The target is a Streptomyces protein of peptidase inhibitor family I36: MKGVRAKAAIASGAVLLAGLGMAATASPAQAAKSDCSSGALCAWLSSSYAGTPGQVWGNNTDLRQYNKFNDAGSVYNNGNSCDVRLYTLKNYEGRTYLLKRGYSISALKTHFADGRFKYGIASNKWVC

The starting design is a 70-residue minibinder: SPQEGAIAFLKELGKVDFSKLSAATNYGILAILEKRIRELLAKGNKTKEDEDEIDLIVRVDEQIEDVLAQ

Predicted complex (target, then binder):
């Protein structure tokens, strides 16, 4: 009985607007960025911060050990005061990018014209 | 081992002047490298040899991408 009435009620004009509003307001990417803990560098497998992030604090010589970093689709610096330098190789080697405090990259694999980070982020160092 | 051979080959490949190769050849090399590195990155437990191979692929990929971006 409940399912039949719910479907019939959806045909009304007000329910249609609520349905459109729900689809238009569903923004898991915005909620997922808020899942990045204070002080952390966060990375998601998907673009646009979708899903649960991997999180790291401090300097890390080997982010490749973490699937969400070695296959990162998006990244966010939720650091308290510092920028973070991202590296394409372990041990702070390879190509780099300085991701400023509070900045993020929604489509990491395609963001850079030279293809850097298309295979993820391998190490990080905070720049204070 | 086959992986030791792959690593030795990648070290020699890193010495190539990719600016002297055709764009078609360079894109072909990139496609081969991408297929291999995706397999390595997907492994749950990587050996040191896996990590060395990944690093070499990234370095060669960056050299080729620089030439293609000119």
């Amino acid at each position: 009985m409940k399912g039949v009435r719910a479907k019939a009620a959806i045909a009304s004009g007000a329910v249609l607007l609520a349905g459109l509003g729900m689809a238009a307001t569903a923004s898991p990417a915005q909620a997922a960025k808020s899942d990045c803990s204070s002080g952390a560098l966060c990375a998601w497998l998907s673009s646009s911060y979708a899903g649960t992030p991997g999180q790291v604090w401090g300097n890390n010589t080997d982010l490749r050990q973490y699937n969400k970093f070695n296959d990162a689709g998006s990244v966010y610096n939720n650091g308290n005061s510092c920028d973070v330098r991202l590296y394409t190789l372990k041990n702070y080697e390879g190509r780099t990018y300085l991701l400023k405090r509070g900045y993020s990259i929604s489509a990491l694999k395609t963001h850079f014209a030279d293809g850097r980070f298309k295979y993820g982020i391998a190490s990080n160092k905070w720049v204070c | 081992s086959p992986q030791e051979g792959a690593i030795a080959f990648l070290k020699e490949l890193g010495k190539v002047d990719f600016s002297k190769l055709s764009a078609a050849t360079n894109y072909g090399i990139l496609a081969i490298l991408e297929k291999r590195i995706r397999e390595l990155l997907a492994k749950g437990n990587k050996t040191k040899e896996d990590e060395d191979e990944i690093d070499l692929i990234v370095r060669v990929d960056e050299q080729i991408e620089d030439v293609l971006a000119q």

The site consists mostly of target loops, where Leu89 and Tyr119 offer packing surfaces among positively charged Arg64, Lys90, Arg95 and Lys118. The binder faces it with helices 2 and 3. All structures and binding effects here are computed, not measured. Each step makes replacements in the baseline, the best binder so far.

Q: Binder Glu34 rests against target Tyr119, and Gln63 grazes target Arg95. Would Glu34Thr with Gln63Glu mature affinity?

A: No, predicted affinity erodes, and the baseline stays. Thr34 hydrogen-bonds to Tyr119, but binder Arg38 loses that ring and its salt bridge to target Asp71, which may outweigh the gain.

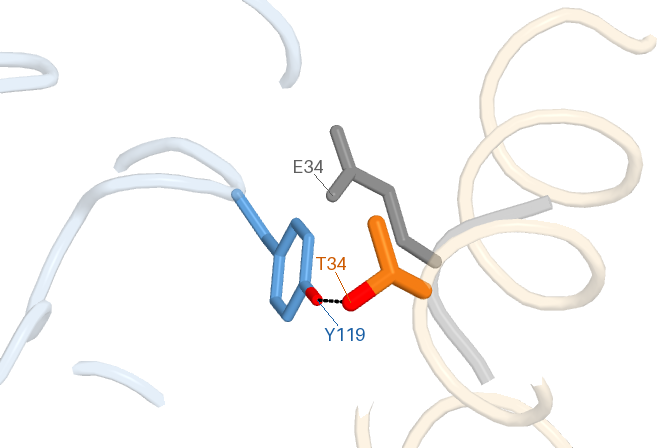
Glu34Thr beside target Tyr119, with the old side chain gray, the new orange and the target blue. Dashes in these pictures mark polar contacts in a single prediction; a bond that most other predictions lack is treated as absent in the text.

Q: Binder Asp61 and Glu65 pair with target Lys118 and touch target Tyr119 and Asp114, respectively. Does binding rise after Asp61Ser and Glu65Arg?

A: No, predicted binding stays about flat, so neither is kept. Both new residues make little contact, but the binder shifts and its Glu34 reaches Lys118, perhaps compensating.

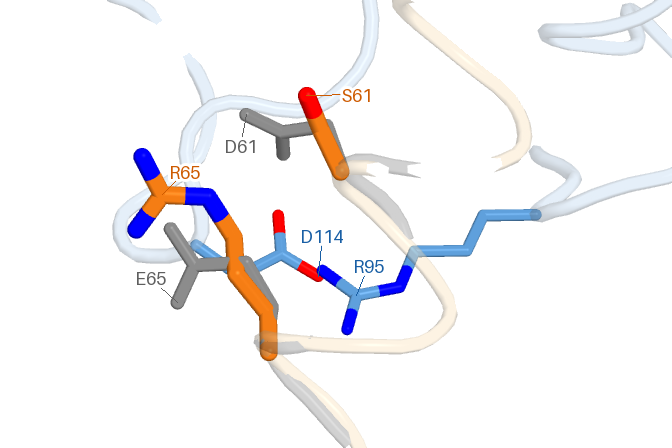
Glu65Arg and Asp61Ser near target Arg95 and Asp114, with the old binder overlaid on the new pose.

Q: Binder Leu41 and Asp55 contact target Arg64, Asp55 and Arg59 touch target Leu89, and Arg59 pairs with target Glu93. Do Leu41Glu, Asp55Trp and Arg59Trp cost us anything?

A: Yes, much predicted binding is lost, and the baseline stands. No reliable bound arrangement emerges, so lost salt bridges and tryptophan bulk are only possible causes.

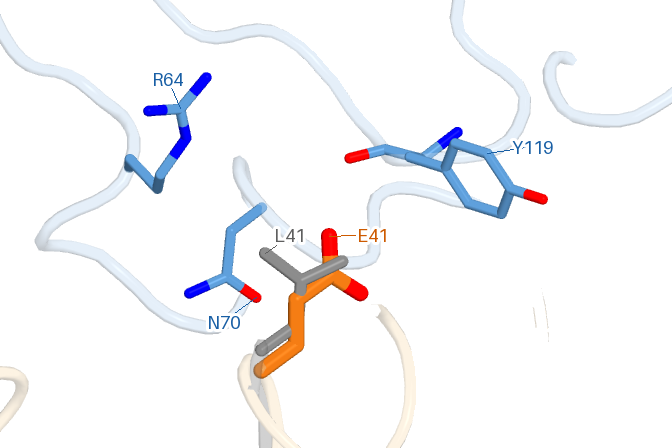
Leu41Glu overlaid on the earlier pose, near target Arg64, Asn70 and Tyr119.

Q: On helix 3, Ile54 touches target Arg64 and Val58 touches target Leu89. How do Ile54Trp and Val58Leu change binding?

A: They sharply erode predicted binding and are dropped. Trp54 additionally reaches target Asn70 and Leu58 target Tyr119, while binder Leu41 leaves Arg64. Larger side chains may touch more yet fit less well.

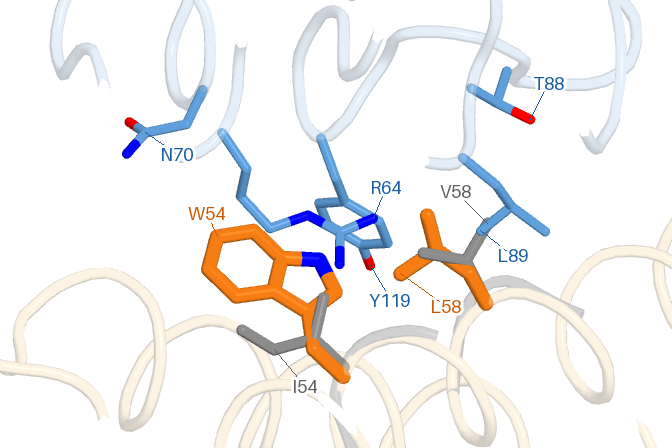
Val58Leu and Ile54Trp among target Arg64, Asn70, Leu89 and Tyr119.

Q: Binder Glu51 forms salt bridges with target Arg64 and Lys90, while binder Asp55 pairs with Arg64 and touches target Leu89. Is Glu51Tyr with Asp55Glu positive, negative or null for affinity?

A: Strongly positive, by prediction, and this becomes the baseline. Tyr51 lies against Arg64, while Glu55 meets Leu89 and Lys90 and hydrogen-bonds to the Lys90 backbone. A broad ring and a longer reach plausibly repay the lost salt bridges, though neither replacement is tested alone.

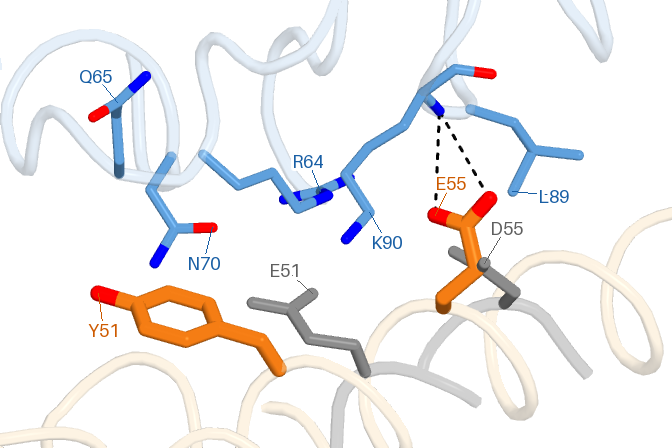
Asp55Glu and Glu51Tyr with target Arg64, Leu89 and Lys90.

Q: Binder Glu34 touches target Tyr119, and Asp66 pairs with target Arg95. Would Glu34Asn with Asp66Pro count as affinity-maturing?

A: No, modelled affinity stays about flat, and the baseline remains. Asn34 hydrogen-bonds to Tyr119, and Pro66 makes no lasting contact. Binder Glu62 now pairs with Arg95, possibly covering the loss.

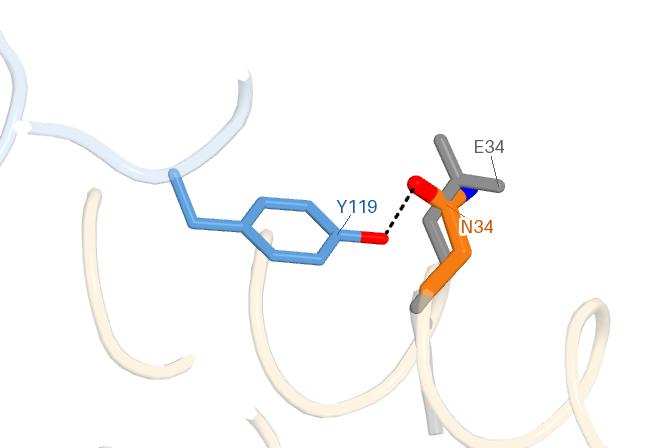
Glu34Asn beside target Tyr119.

Q: Binder Glu34 touches target Tyr119, Asp61 and Glu65 pair with target Lys118, and Glu65 also pairs with target Arg95. Does binding rise after Glu34Val, Asp61Leu and Glu65Asn?

A: No, predicted binding falls steeply, and none is kept. The binder cannot be placed with confidence. Removing so much negative charge beside a positive patch may be responsible.

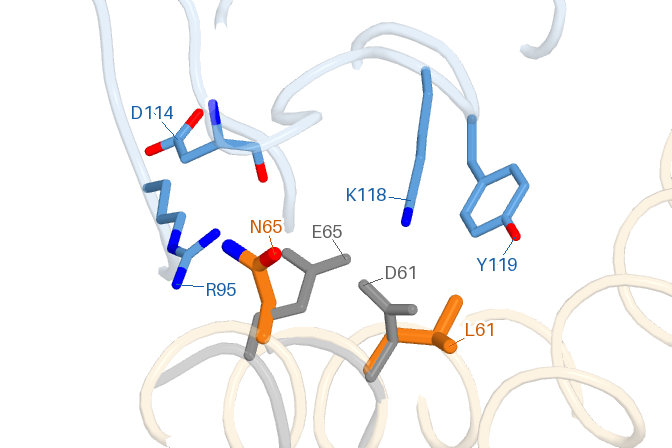
Glu65Asn and Asp61Leu overlaid on the earlier pose, near target Arg95, Lys118 and Tyr119.

Q: On helix 2, Ile37 touches target Tyr119, and Leu41 nestles among target Asn70, Asp71 and Tyr119. Binder Arg59 contacts target Leu89 and Glu93. Do Ile37Met, Leu41Ala and Arg59Tyr cost any binding?

A: Yes, the predicted loss is large, so the baseline stays. Met37 retains Tyr119, but Ala41 hardly reaches the target, and Tyr59 keeps Leu89 without the Glu93 salt bridge. Lost leucine packing probably contributes.

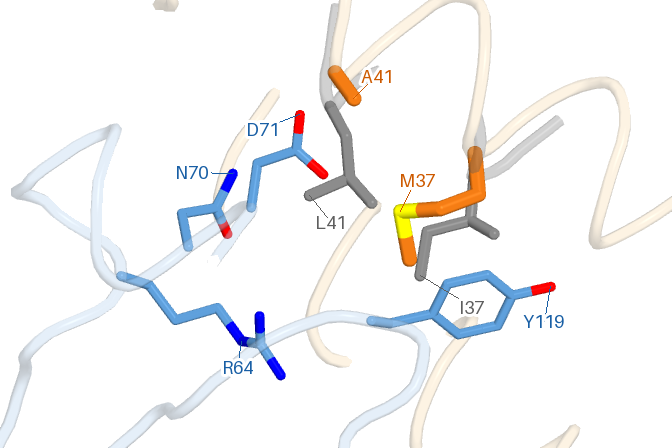
Leu41Ala and Ile37Met near target Asn70, Asp71 and Tyr119.

Q: Binder Arg38 grazes target Tyr119, and Arg59 contacts target Leu89 and Glu93. What do Arg38Phe and Arg59Lys do to binding?

A: They leave computed binding much as it is and are not kept. Phe38 settles against Tyr119, while Lys59 holds Leu89 but not Glu93, suggesting that this salt bridge is dispensable or offset.

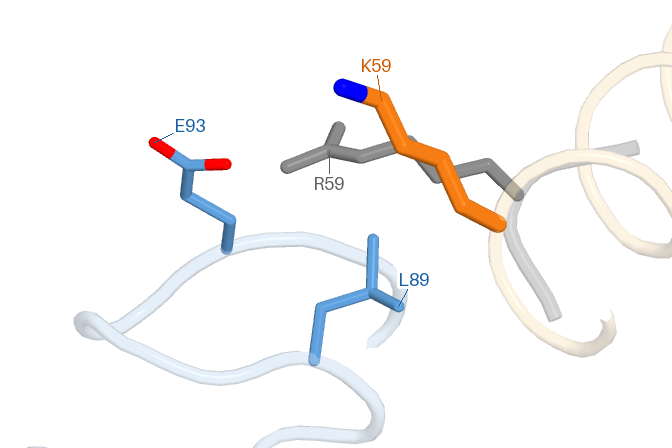
Arg59Lys beside target Leu89 and Glu93.

Q: Binder Glu55 contacts target Leu89 and Lys90, while binder Glu62 hydrogen-bonds to target Thr88 and touches target Arg95. How does Glu55Gln with Glu62Arg rate for affinity?

A: Strongly negative in the prediction, so both are dropped. Gln55 preserves the bond to the Lys90 backbone. Arg62 trades Thr88 for the backbone of target Asp114 and puts positive charge beside Arg95, making repulsion a likely contributor.

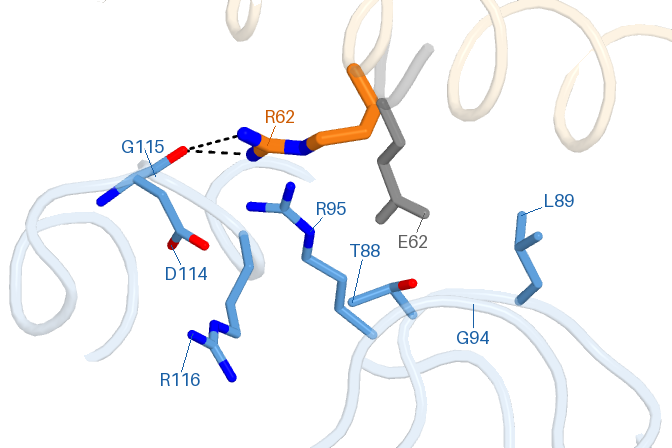
Glu62Arg among target Thr88, Arg95 and Asp114.

Q: Binder Leu41 meets target Asn70, Asp71 and Tyr119; binder Glu55 meets target Leu89 and Lys90; binder Glu62 meets target Thr88 and Arg95. Would Leu41Ser, Glu55Ser and Glu62Leu mature affinity?

A: No, expected affinity erodes badly, and the baseline stands. There is no dependable complex to inspect, but serine is probably too short for the old packing, and leucine's side chain cannot hydrogen-bond.

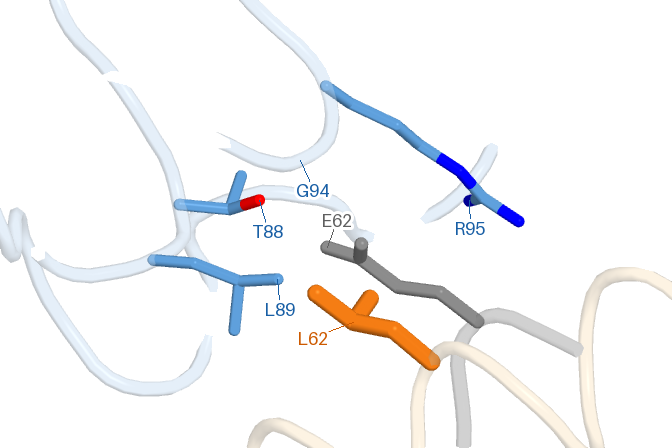
Glu62Leu near target Thr88, Leu89 and Arg95.

Q: Starting from those same contacts at binder Leu41 and Glu55, does binding rise after Leu41Ser and Glu55Arg?

A: No, it is predicted to fall sharply, and neither is kept. Placement is again uncertain, even with binder Glu62 intact. Ser41 may sacrifice packing, and Arg55 may repel target Arg64 and Lys90.

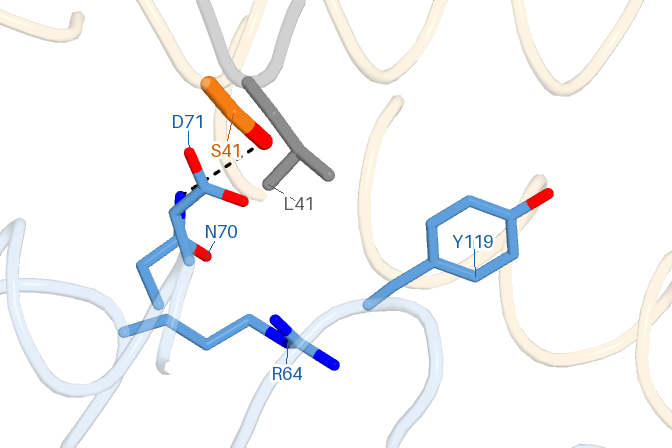
Leu41Ser near target Arg64, Asn70, Asp71 and Tyr119.

Q: Binder Ile54 leans on target Arg64, and Asp61 pairs with target Lys118. Do Ile54Glu and Asp61Met cost us anything?

A: No, predicted binding improves, giving a new baseline. Glu54 hydrogen-bonds to target Asn70, and Met61 lies against target Tyr119. Together these apparently outweigh the lost salt bridges to Lys118.

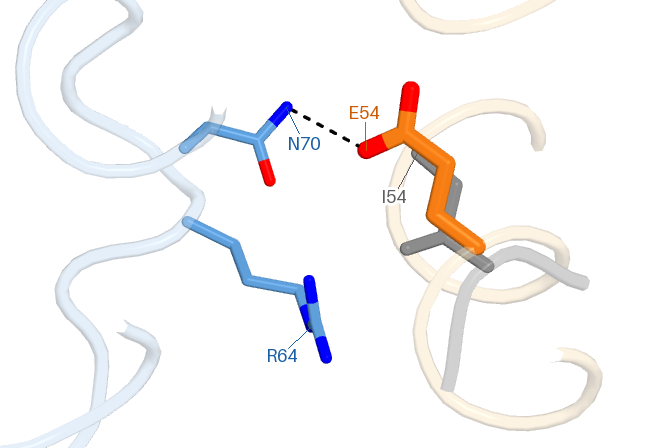
Ile54Glu beside target Arg64 and Asn70.

Q: Binder Glu55 now pairs with target Arg64 as well as contacting target Leu89 and Lys90, and binder Val58 touches Leu89. How do Glu55Ile and Val58Leu change binding?

A: They severely erode modelled binding and are dropped. No trustworthy pose results. Isoleucine cannot make glutamate's polar bonds, and Leu58 may crowd the interface, so either could be responsible.

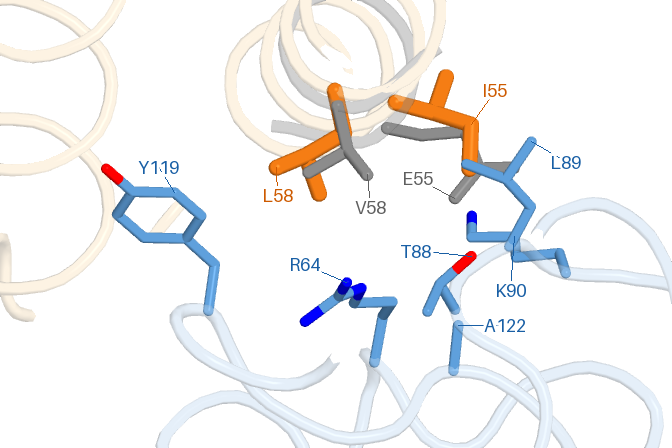
Glu55Ile and Val58Leu among target Arg64, Leu89, Lys90 and Tyr119.

Q: Binder Arg38 sits near the like charge of target Lys118, Glu54 bonds to target Asn70, and Met61 touches target Tyr119. Are Arg38Asp, Glu54Ile and Met61Ile positive, negative or null together?

A: Positive for predicted affinity, and all enter the baseline. Ile54 returns to target Arg64, while Asp38 and Ile61 only brush Tyr119. Relieved repulsion may help, as may new contacts from binder Lys46 and Tyr51 to target Asn67.

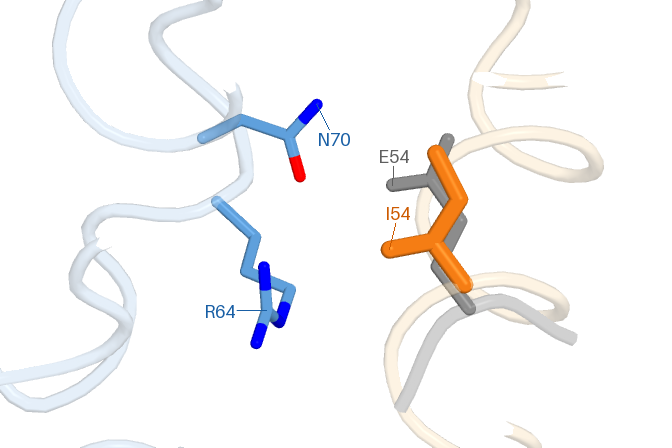
Glu54Ile beside target Arg64 and Asn70.

Q: Binder Gly14, on helix 1, has no lasting target contact, whereas Glu55 engages target Arg64, Leu89 and Lys90. Would Gly14Thr with Glu55Asn mature affinity?

A: No, predicted affinity stays about flat, so the baseline remains. Thr14 finds no steady partner. Asn55 keeps the packing and hydrogen-bonds to Arg64 and the Lys90 backbone, while binder Asp52 pairs with Lys90. A charge at position 55 therefore seems optional here.

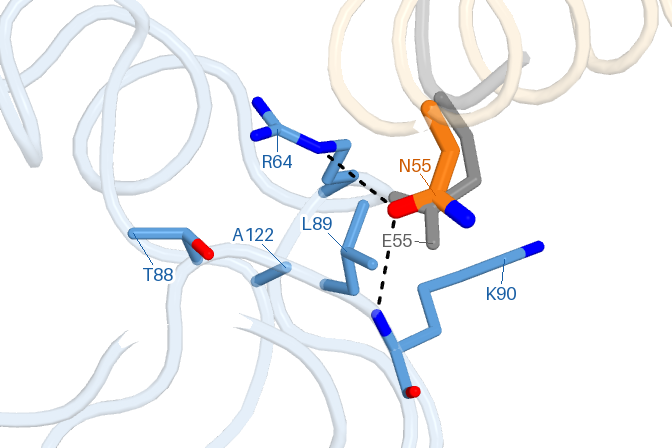
Glu55Asn among target Arg64, Leu89 and Lys90.

The best design overall carries Arg38Asp, Glu51Tyr, Asp55Glu and Asp61Ile. Its interface is confidently modelled, and it is predicted to bind far better than the start: SPQEGAIAFLKELGKVDFSKLSAATNYGILAILEKRIDELLAKGNKTKEDYDEIELIVRVIEQIEDVLAQ

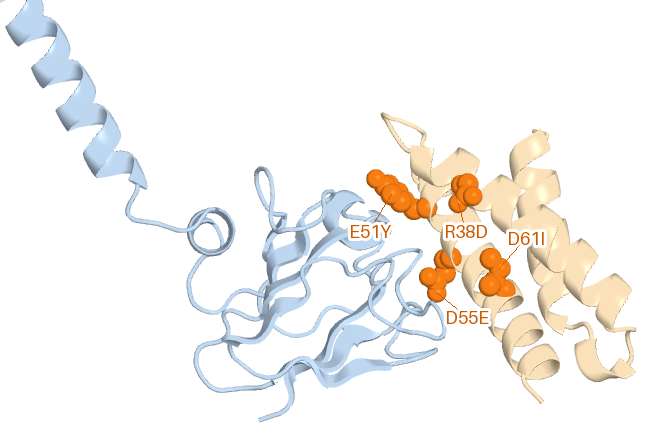
The final complex, with the target pale blue, the binder pale orange and side chains that differ from the start as orange spheres.

The predictions favor medium-sized nonpolar packing from the binder: Ile37 and Leu41 against target Tyr119, Ile54 against target Arg64, and Val58 between target Leu89 and Tyr119. Binder Tyr51 adds a ring over target Arg64 and Asn67. Position 55 suits a polar side chain that reaches the target's Lys90 backbone, such as glutamate or asparagine. Acids at binder positions 62, 65 and 66 complement target Arg95, with Glu62 also bonding to target Thr88, although 66 tolerates change and nearby 61 needs no acid.

The predictions disfavor small or polar residues at binder position 41, leucine at 58, tryptophan at 54, arginine at 55 or 62, and removing the acids at 34, 61 and 65 together. Each warning comes from combined replacements, so the share of any single position remains an inference.